A site that mixes hydrophobic side chains, exposed backbone and charges of both signs asks a binder to cover nonpolar surface without stranding polar groups. Here that site lay on a helix-turn-helix domain-containing protein from Actinomycetes, and the binder was an antibody Fv.

Target: MVTTTSDGQKPSRAQDQVWTIDAVRDLGITTDIETAGAILGIGRTKAYALAKTNDFPVRLLRVGRRYLVPVHAILKLLGVE

Starting design: VH: EVQLVESGGGLVQPGGSLRLSCAASGFTIEIKAINWVRQAPGKGLEWVSWIFQAIDKIYYADSVKGRFTISRDNAKNSLSLQMNSLRDEDTAVYYCARLGPNVGPEEGKVWGQGTTVTVSS VL: DIQMTQSPSSVSASVGDRVTITCRASQGIDNALAWYQQKPGKAPKFLIYAASNLESGVPSRFSGSGSGTDFTLTISSLQPEDFATYYCLQQYDYPYTFGGGTKVEIK

Residues were numbered sequentially along each chain. Each variant was built on and compared with the reference, the best design so far. All structures and binding effects were computed and would need experimental confirmation.

## Heavy-chain E107S and K109H

Heavy-chain E107S and K109H, both in CDR-H3, together ranked worse than the start. Glu107 had rested against target Asn54, close to the like-charged Asp55, while Lys109 had no persistent target contact. The variant could not be placed reliably, leaving the result unexplained.

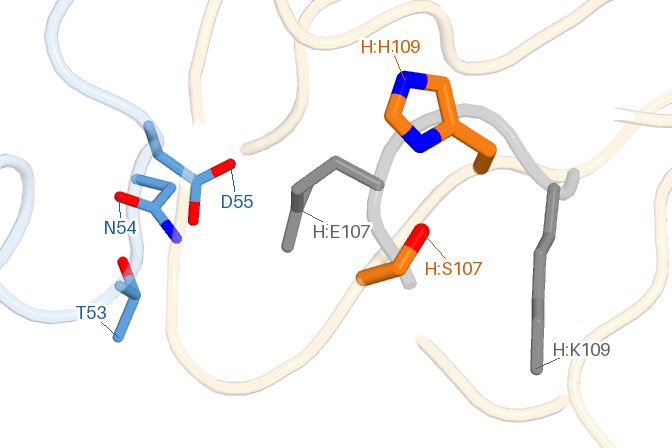
Heavy-chain E107S and K109H overlaid on the reference pose near target Thr53, Asn54 and Asp55, with old side chains gray, new ones orange and target residues blue. Each close-up shows one of several predicted models, with close polar atoms joined by dashes; the text counts only contacts that most of the models share.

## Heavy-chain K32N and light-chain D30Y

Predicted affinity decreased sharply with heavy-chain K32N in CDR-H1 and light-chain D30Y in CDR-L1. Lys32 had formed a salt bridge with target Asp55, and Asp30 another with target Arg59. Removing both charges plausibly caused the loss, although no reliable pose emerged to check this.

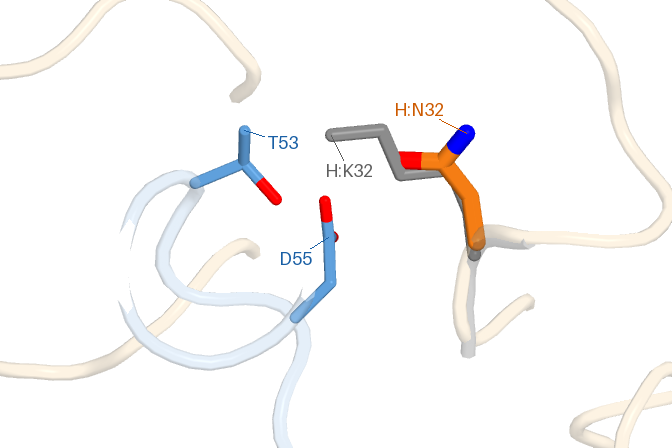
Heavy-chain K32N overlaid on the reference pose near target Thr53 and Asp55.

## Heavy-chain E107S

Alone, heavy-chain E107S ranked far better and became the reference. Serine only grazed target Asn54, which gained a hydrogen bond from the heavy-chain Pro105 backbone. Relief of the repulsion from target Asp55 probably helped outweigh lost contacts with target Leu50 and the Leu77 backbone. The result also implicated K109H in the earlier setback.

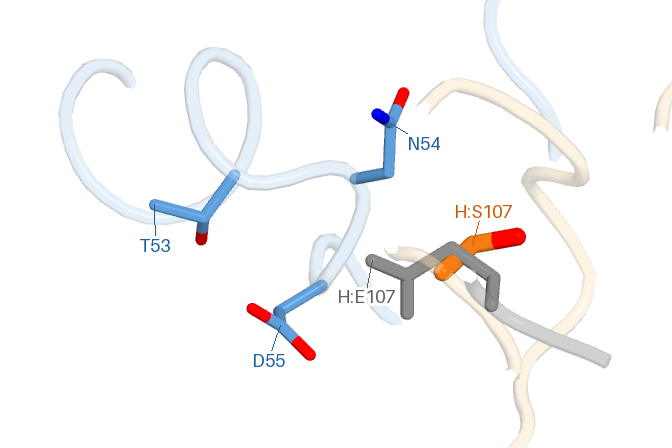
Heavy-chain E107S beside target Thr53, Asn54 and Asp55.

## Heavy-chain A54L

Heavy-chain A54L in CDR-H2 left predicted affinity essentially unchanged and was not kept. Leucine reached target Ile42, where alanine had made no lasting contact, but the added hydrophobic packing brought no evident benefit.

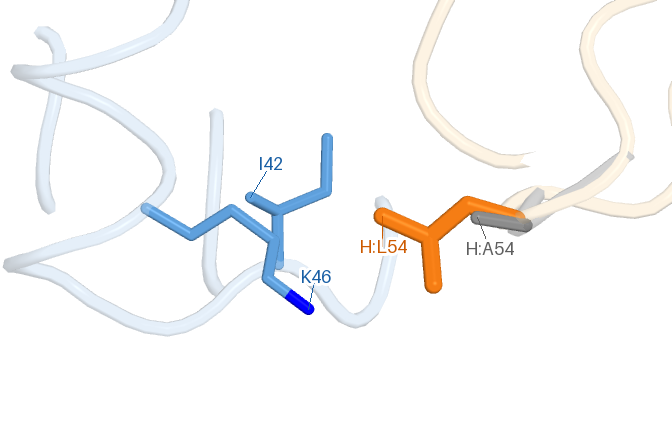
Heavy-chain A54L beside target Ile42 and Lys46.

## Heavy-chain W50Y and S107D

Combining heavy-chain W50Y in CDR-H2 with S107D gave a much poorer predicted binder. Their light contacts with target Leu77 and Asn54, respectively, disappeared, as did the heavy-chain Pro105 hydrogen bond and a salt bridge from heavy-chain Arg98 to target Asp55. Restoring an acid near Asp55 may have hurt, but W50Y could have contributed.

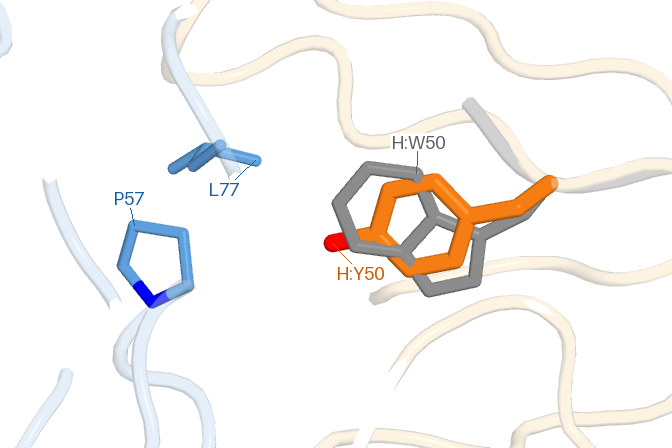
Heavy-chain W50Y near target Pro57 and Leu77.

## Heavy-chain I31D

Heavy-chain I31D in CDR-H1 was predicted to improve binding and was carried forward. Isoleucine had merely brushed target Lys46 and Leu50, whereas aspartate formed a salt bridge with Lys46. An acid apparently suited this helical lysine well enough to offset the loss of the bridge between heavy-chain Lys32 and target Asp55.

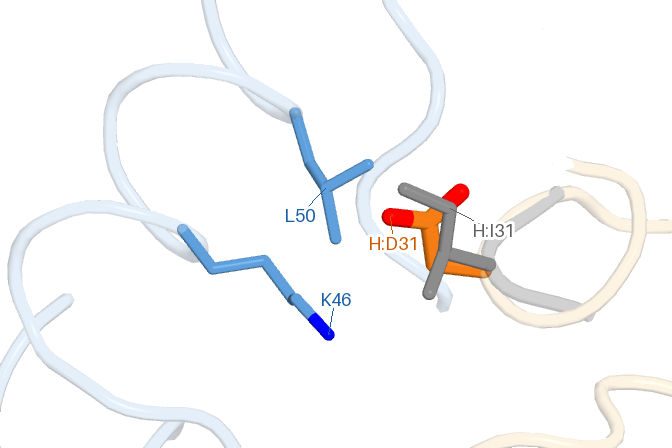
Heavy-chain I31D beside target Lys46 and Leu50.

## Heavy-chain A54L and light-chain Y94L

Heavy-chain A54L with light-chain Y94L in CDR-L3 ranked better, and both entered the reference. Leu54 lightly touched target Ile42 and Lys46, while neither residue at position 94 held a target contact. Heavy-chain Lys57 shifted its hydrogen bond from the backbone of target Leu77 to that of Leu78, and heavy-chain Tyr59 bonded to the Leu77 backbone. This rearrangement may have helped, but A54L had been neutral in an earlier background and Y94L was never tested alone, so neither could be credited.

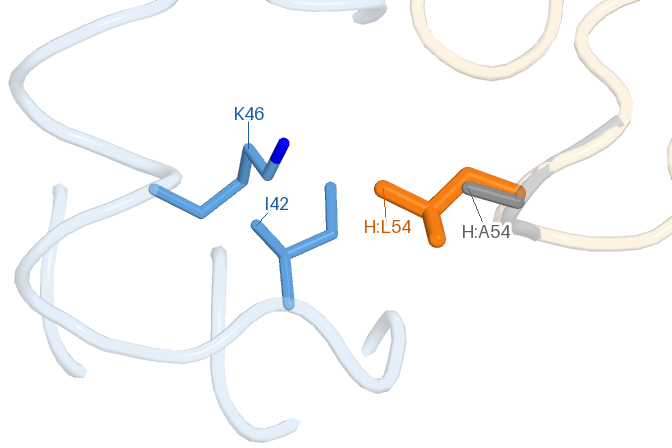
Heavy-chain A54L in the paired variant, with target Ile42 and Lys46.

## Heavy-chain P105E and K109F

The heavy-chain pair P105E and K109F was computed to be strongly unfavorable. Glu105 traded proline's faint contact with target Asn54 for a salt bridge with target Arg62, and Phe109 settled against Asn54. Packing elsewhere on target Leu50 and Leu77 diminished. Losing proline's constraint on CDR-H3 may have cost more than the new contacts returned.

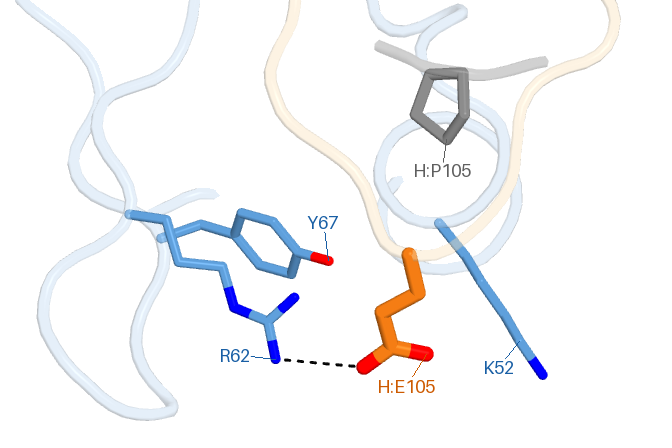
Heavy-chain P105E near target Lys52, Arg62 and Tyr67, with the reference binder overlaid on the new pose.

## Heavy-chain Q53P

With heavy-chain Q53P in CDR-H2, the design ranked about the same, so the reference stood. Neither residue engaged the target, and a new hydrogen bond from heavy-chain Tyr59 to the target Lys76 backbone made no apparent difference.

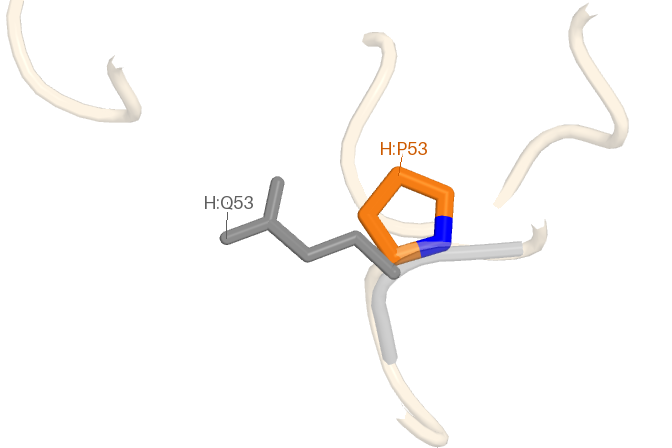
Heavy-chain Q53P, with no target residue near enough to show.

## Heavy-chain G108Y

Heavy-chain G108Y in CDR-H3 was predicted to impair binding. Neither residue contacted the target steadily, and mixed changes elsewhere offered no clear explanation. The loop may have needed glycine's small size or backbone freedom.

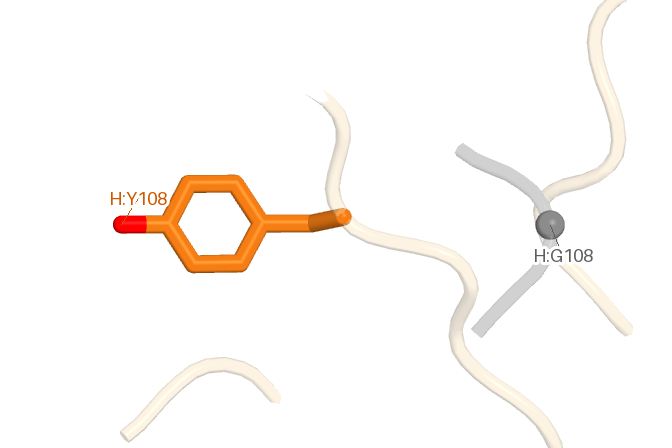
Heavy-chain G108Y, with the reference binder overlaid on the new pose and no target residue nearby.

## Heavy-chain K57E and S107K

Heavy-chain K57E in CDR-H2 and S107K together ranked far worse. Lys57 had lain against target Leu77 and Leu78 and hydrogen-bonded to the Leu78 backbone. Glutamate, shorter and unable to donate that bond, only skimmed them. Lys107 lost serine's light contacts with target Asn54 and Asp55, and heavy-chain Pro101 left target Pro57 and Val58. Either mutation could have been responsible.

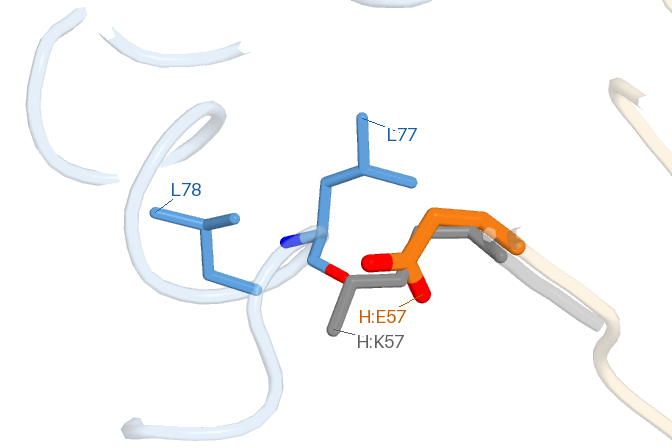
Heavy-chain K57E beside target Leu77 and Leu78.

## Heavy-chain P105G

Heavy-chain P105G greatly decreased predicted affinity. Glycine grazed target Asn54 just as proline had, yet heavy-chain Asp31 lost its packing on target Leu50, and heavy-chain Lys57 lost its Leu77 packing and Leu78 hydrogen bond. These indirect effects suggested that proline's rigidity helped position the binder, consistent with the P105E variant.

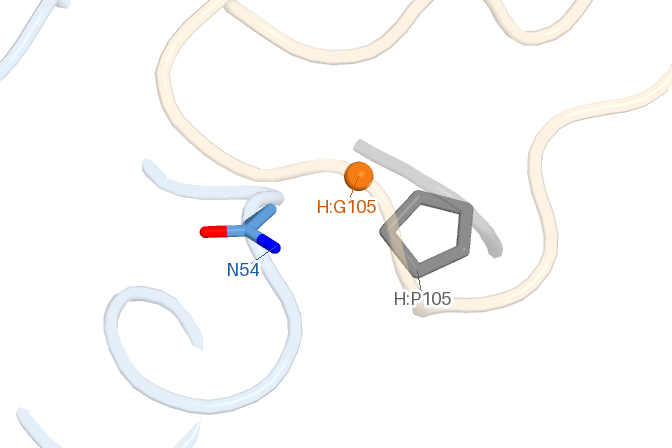
Heavy-chain P105G beside target Asn54.

## Heavy-chain L54I and light-chain D30S

Heavy-chain L54I plus light-chain D30S was computed to be roughly neutral and was not adopted. Ile54 stayed peripheral, adding a faint contact with target Leu40, while Ser30 gave up the salt bridge to target Arg59. That bridge seemed dispensable here, unless the isoleucine compensated.

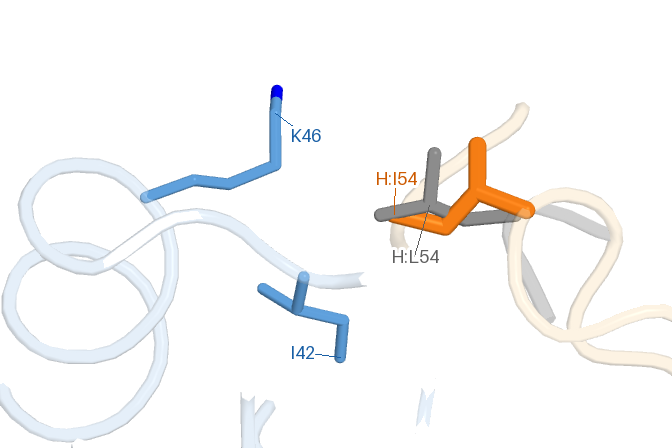
Heavy-chain L54I beside target Ile42 and Lys46.

## Heavy-chain Y59V and P101E

Heavy-chain Y59V in CDR-H2 and P101E in CDR-H3 produced a poorer predicted binder. Valine lost tyrosine's packing and hydrogen bond with target Leu77. Glu101 exchanged proline's contacts along target Pro57, Val58 and Arg59 for packing and a backbone hydrogen bond with Asn54. Both losses were plausible causes.

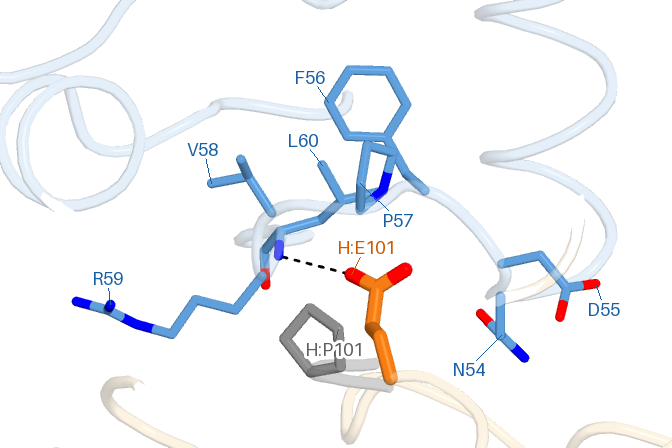
Heavy-chain P101E along the target loop from Asn54 to Leu60.

## Heavy-chain I55Y

Heavy-chain I55Y in CDR-H2 was predicted to impair binding severely. Isoleucine had nestled among target Leu40, Ile42, Pro57 and Leu77, while tyrosine met only Leu40 and Leu78. Its broad ring and polar hydroxyl probably fitted this hydrophobic cluster poorly.

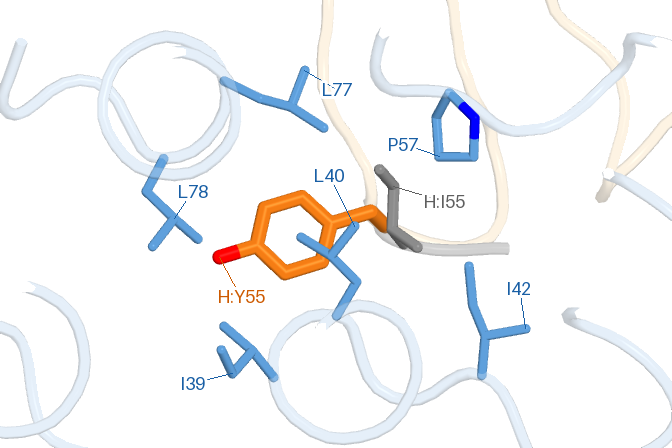
Heavy-chain I55Y among target Ile39, Leu40, Ile42, Pro57, Leu77 and Leu78.

## Heavy-chain I55M

Heavy-chain I55M ranked worse. Methionine retained contact with target Leu40, Pro57 and Leu77 but lost Ile42. Together with the larger tyrosine penalty, this suggested that isoleucine's compact, branched shape mattered as well as its hydrophobicity.

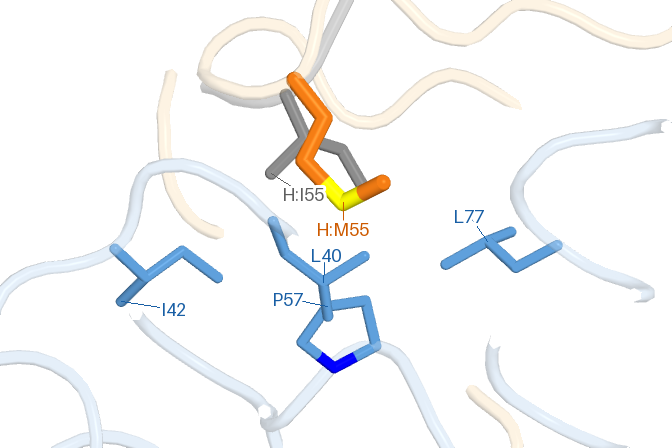
Heavy-chain I55M among target Leu40, Ile42, Pro57 and Leu77.

## Light-chain Q91N and D93Y

Light-chain Q91N and D93Y in CDR-L3 left predicted affinity about level and were not retained. Position 91 had no steady target contact either way. Tyr93 still lay against target Lys76 but replaced aspartate's salt bridge with a hydrogen bond to target His72, possibly an even exchange.

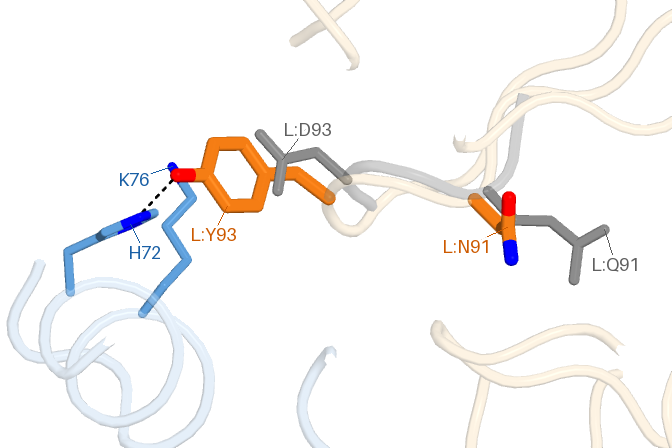
Light-chain D93Y and Q91N with target His72 and Lys76.

## What the predictions favored

The best design carried heavy-chain I31D, A54L and E107S with light-chain Y94L. It ranked far better than the start and had a confidently modelled interface.

Final design: VH: EVQLVESGGGLVQPGGSLRLSCAASGFTIEDKAINWVRQAPGKGLEWVSWIFQLIDKIYYADSVKGRFTISRDNAKNSLSLQMNSLRDEDTAVYYCARLGPNVGPESGKVWGQGTTVTVSS VL: DIQMTQSPSSVSASVGDRVTITCRASQGIDNALAWYQQKPGKAPKFLIYAASNLESGVPSRFSGSGSGTDFTLTISSLQPEDFATYYCLQQYDLPYTFGGGTKVEIK

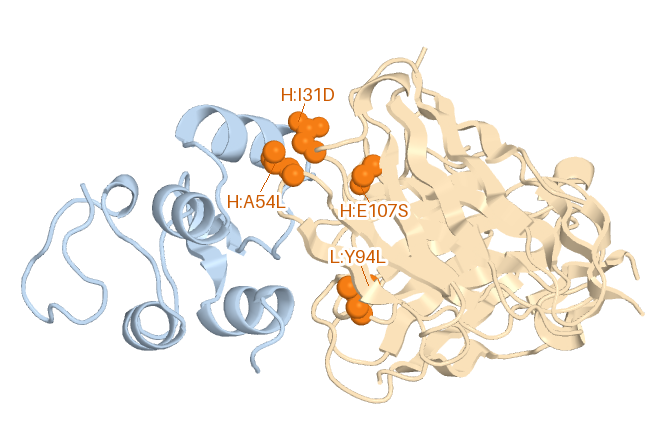
The final complex, with the target pale blue, the binder pale orange and side chains differing from the start as orange spheres.

On the target's hydrophobic patch, the predictions favored a branched aliphatic residue, heavy-chain Ile55, supported by aromatic Trp50 and Phe52. Heavy-chain Lys57 and Tyr59 combined packing with hydrogen bonds to the backbone of target Leu78 and Leu77. Heavy-chain Pro101 and Asn102 held the target loop from Asn54 to Leu60, with Asn102 bonding to its backbone, although that asparagine was never varied.

Around this core, the predictions favored matching the local charge: an acid at heavy-chain position 31 facing target Lys46, and a small neutral residue at heavy-chain position 107 near target Asp55, which paired with heavy-chain Arg98. The light-chain acids facing target Arg59 and Lys76 appeared more replaceable.

The heavy-chain changes to avoid were tyrosine or methionine at 55, glycine at 105, an acid at 107 and a bulky ring at 108. Paired mutations also argued, less directly, for keeping heavy-chain Lys32, Lys57, Tyr59, Pro101 and Lys109. New contacts alone did not ensure higher predicted affinity, and residues that scarcely met the target could still be worth preserving.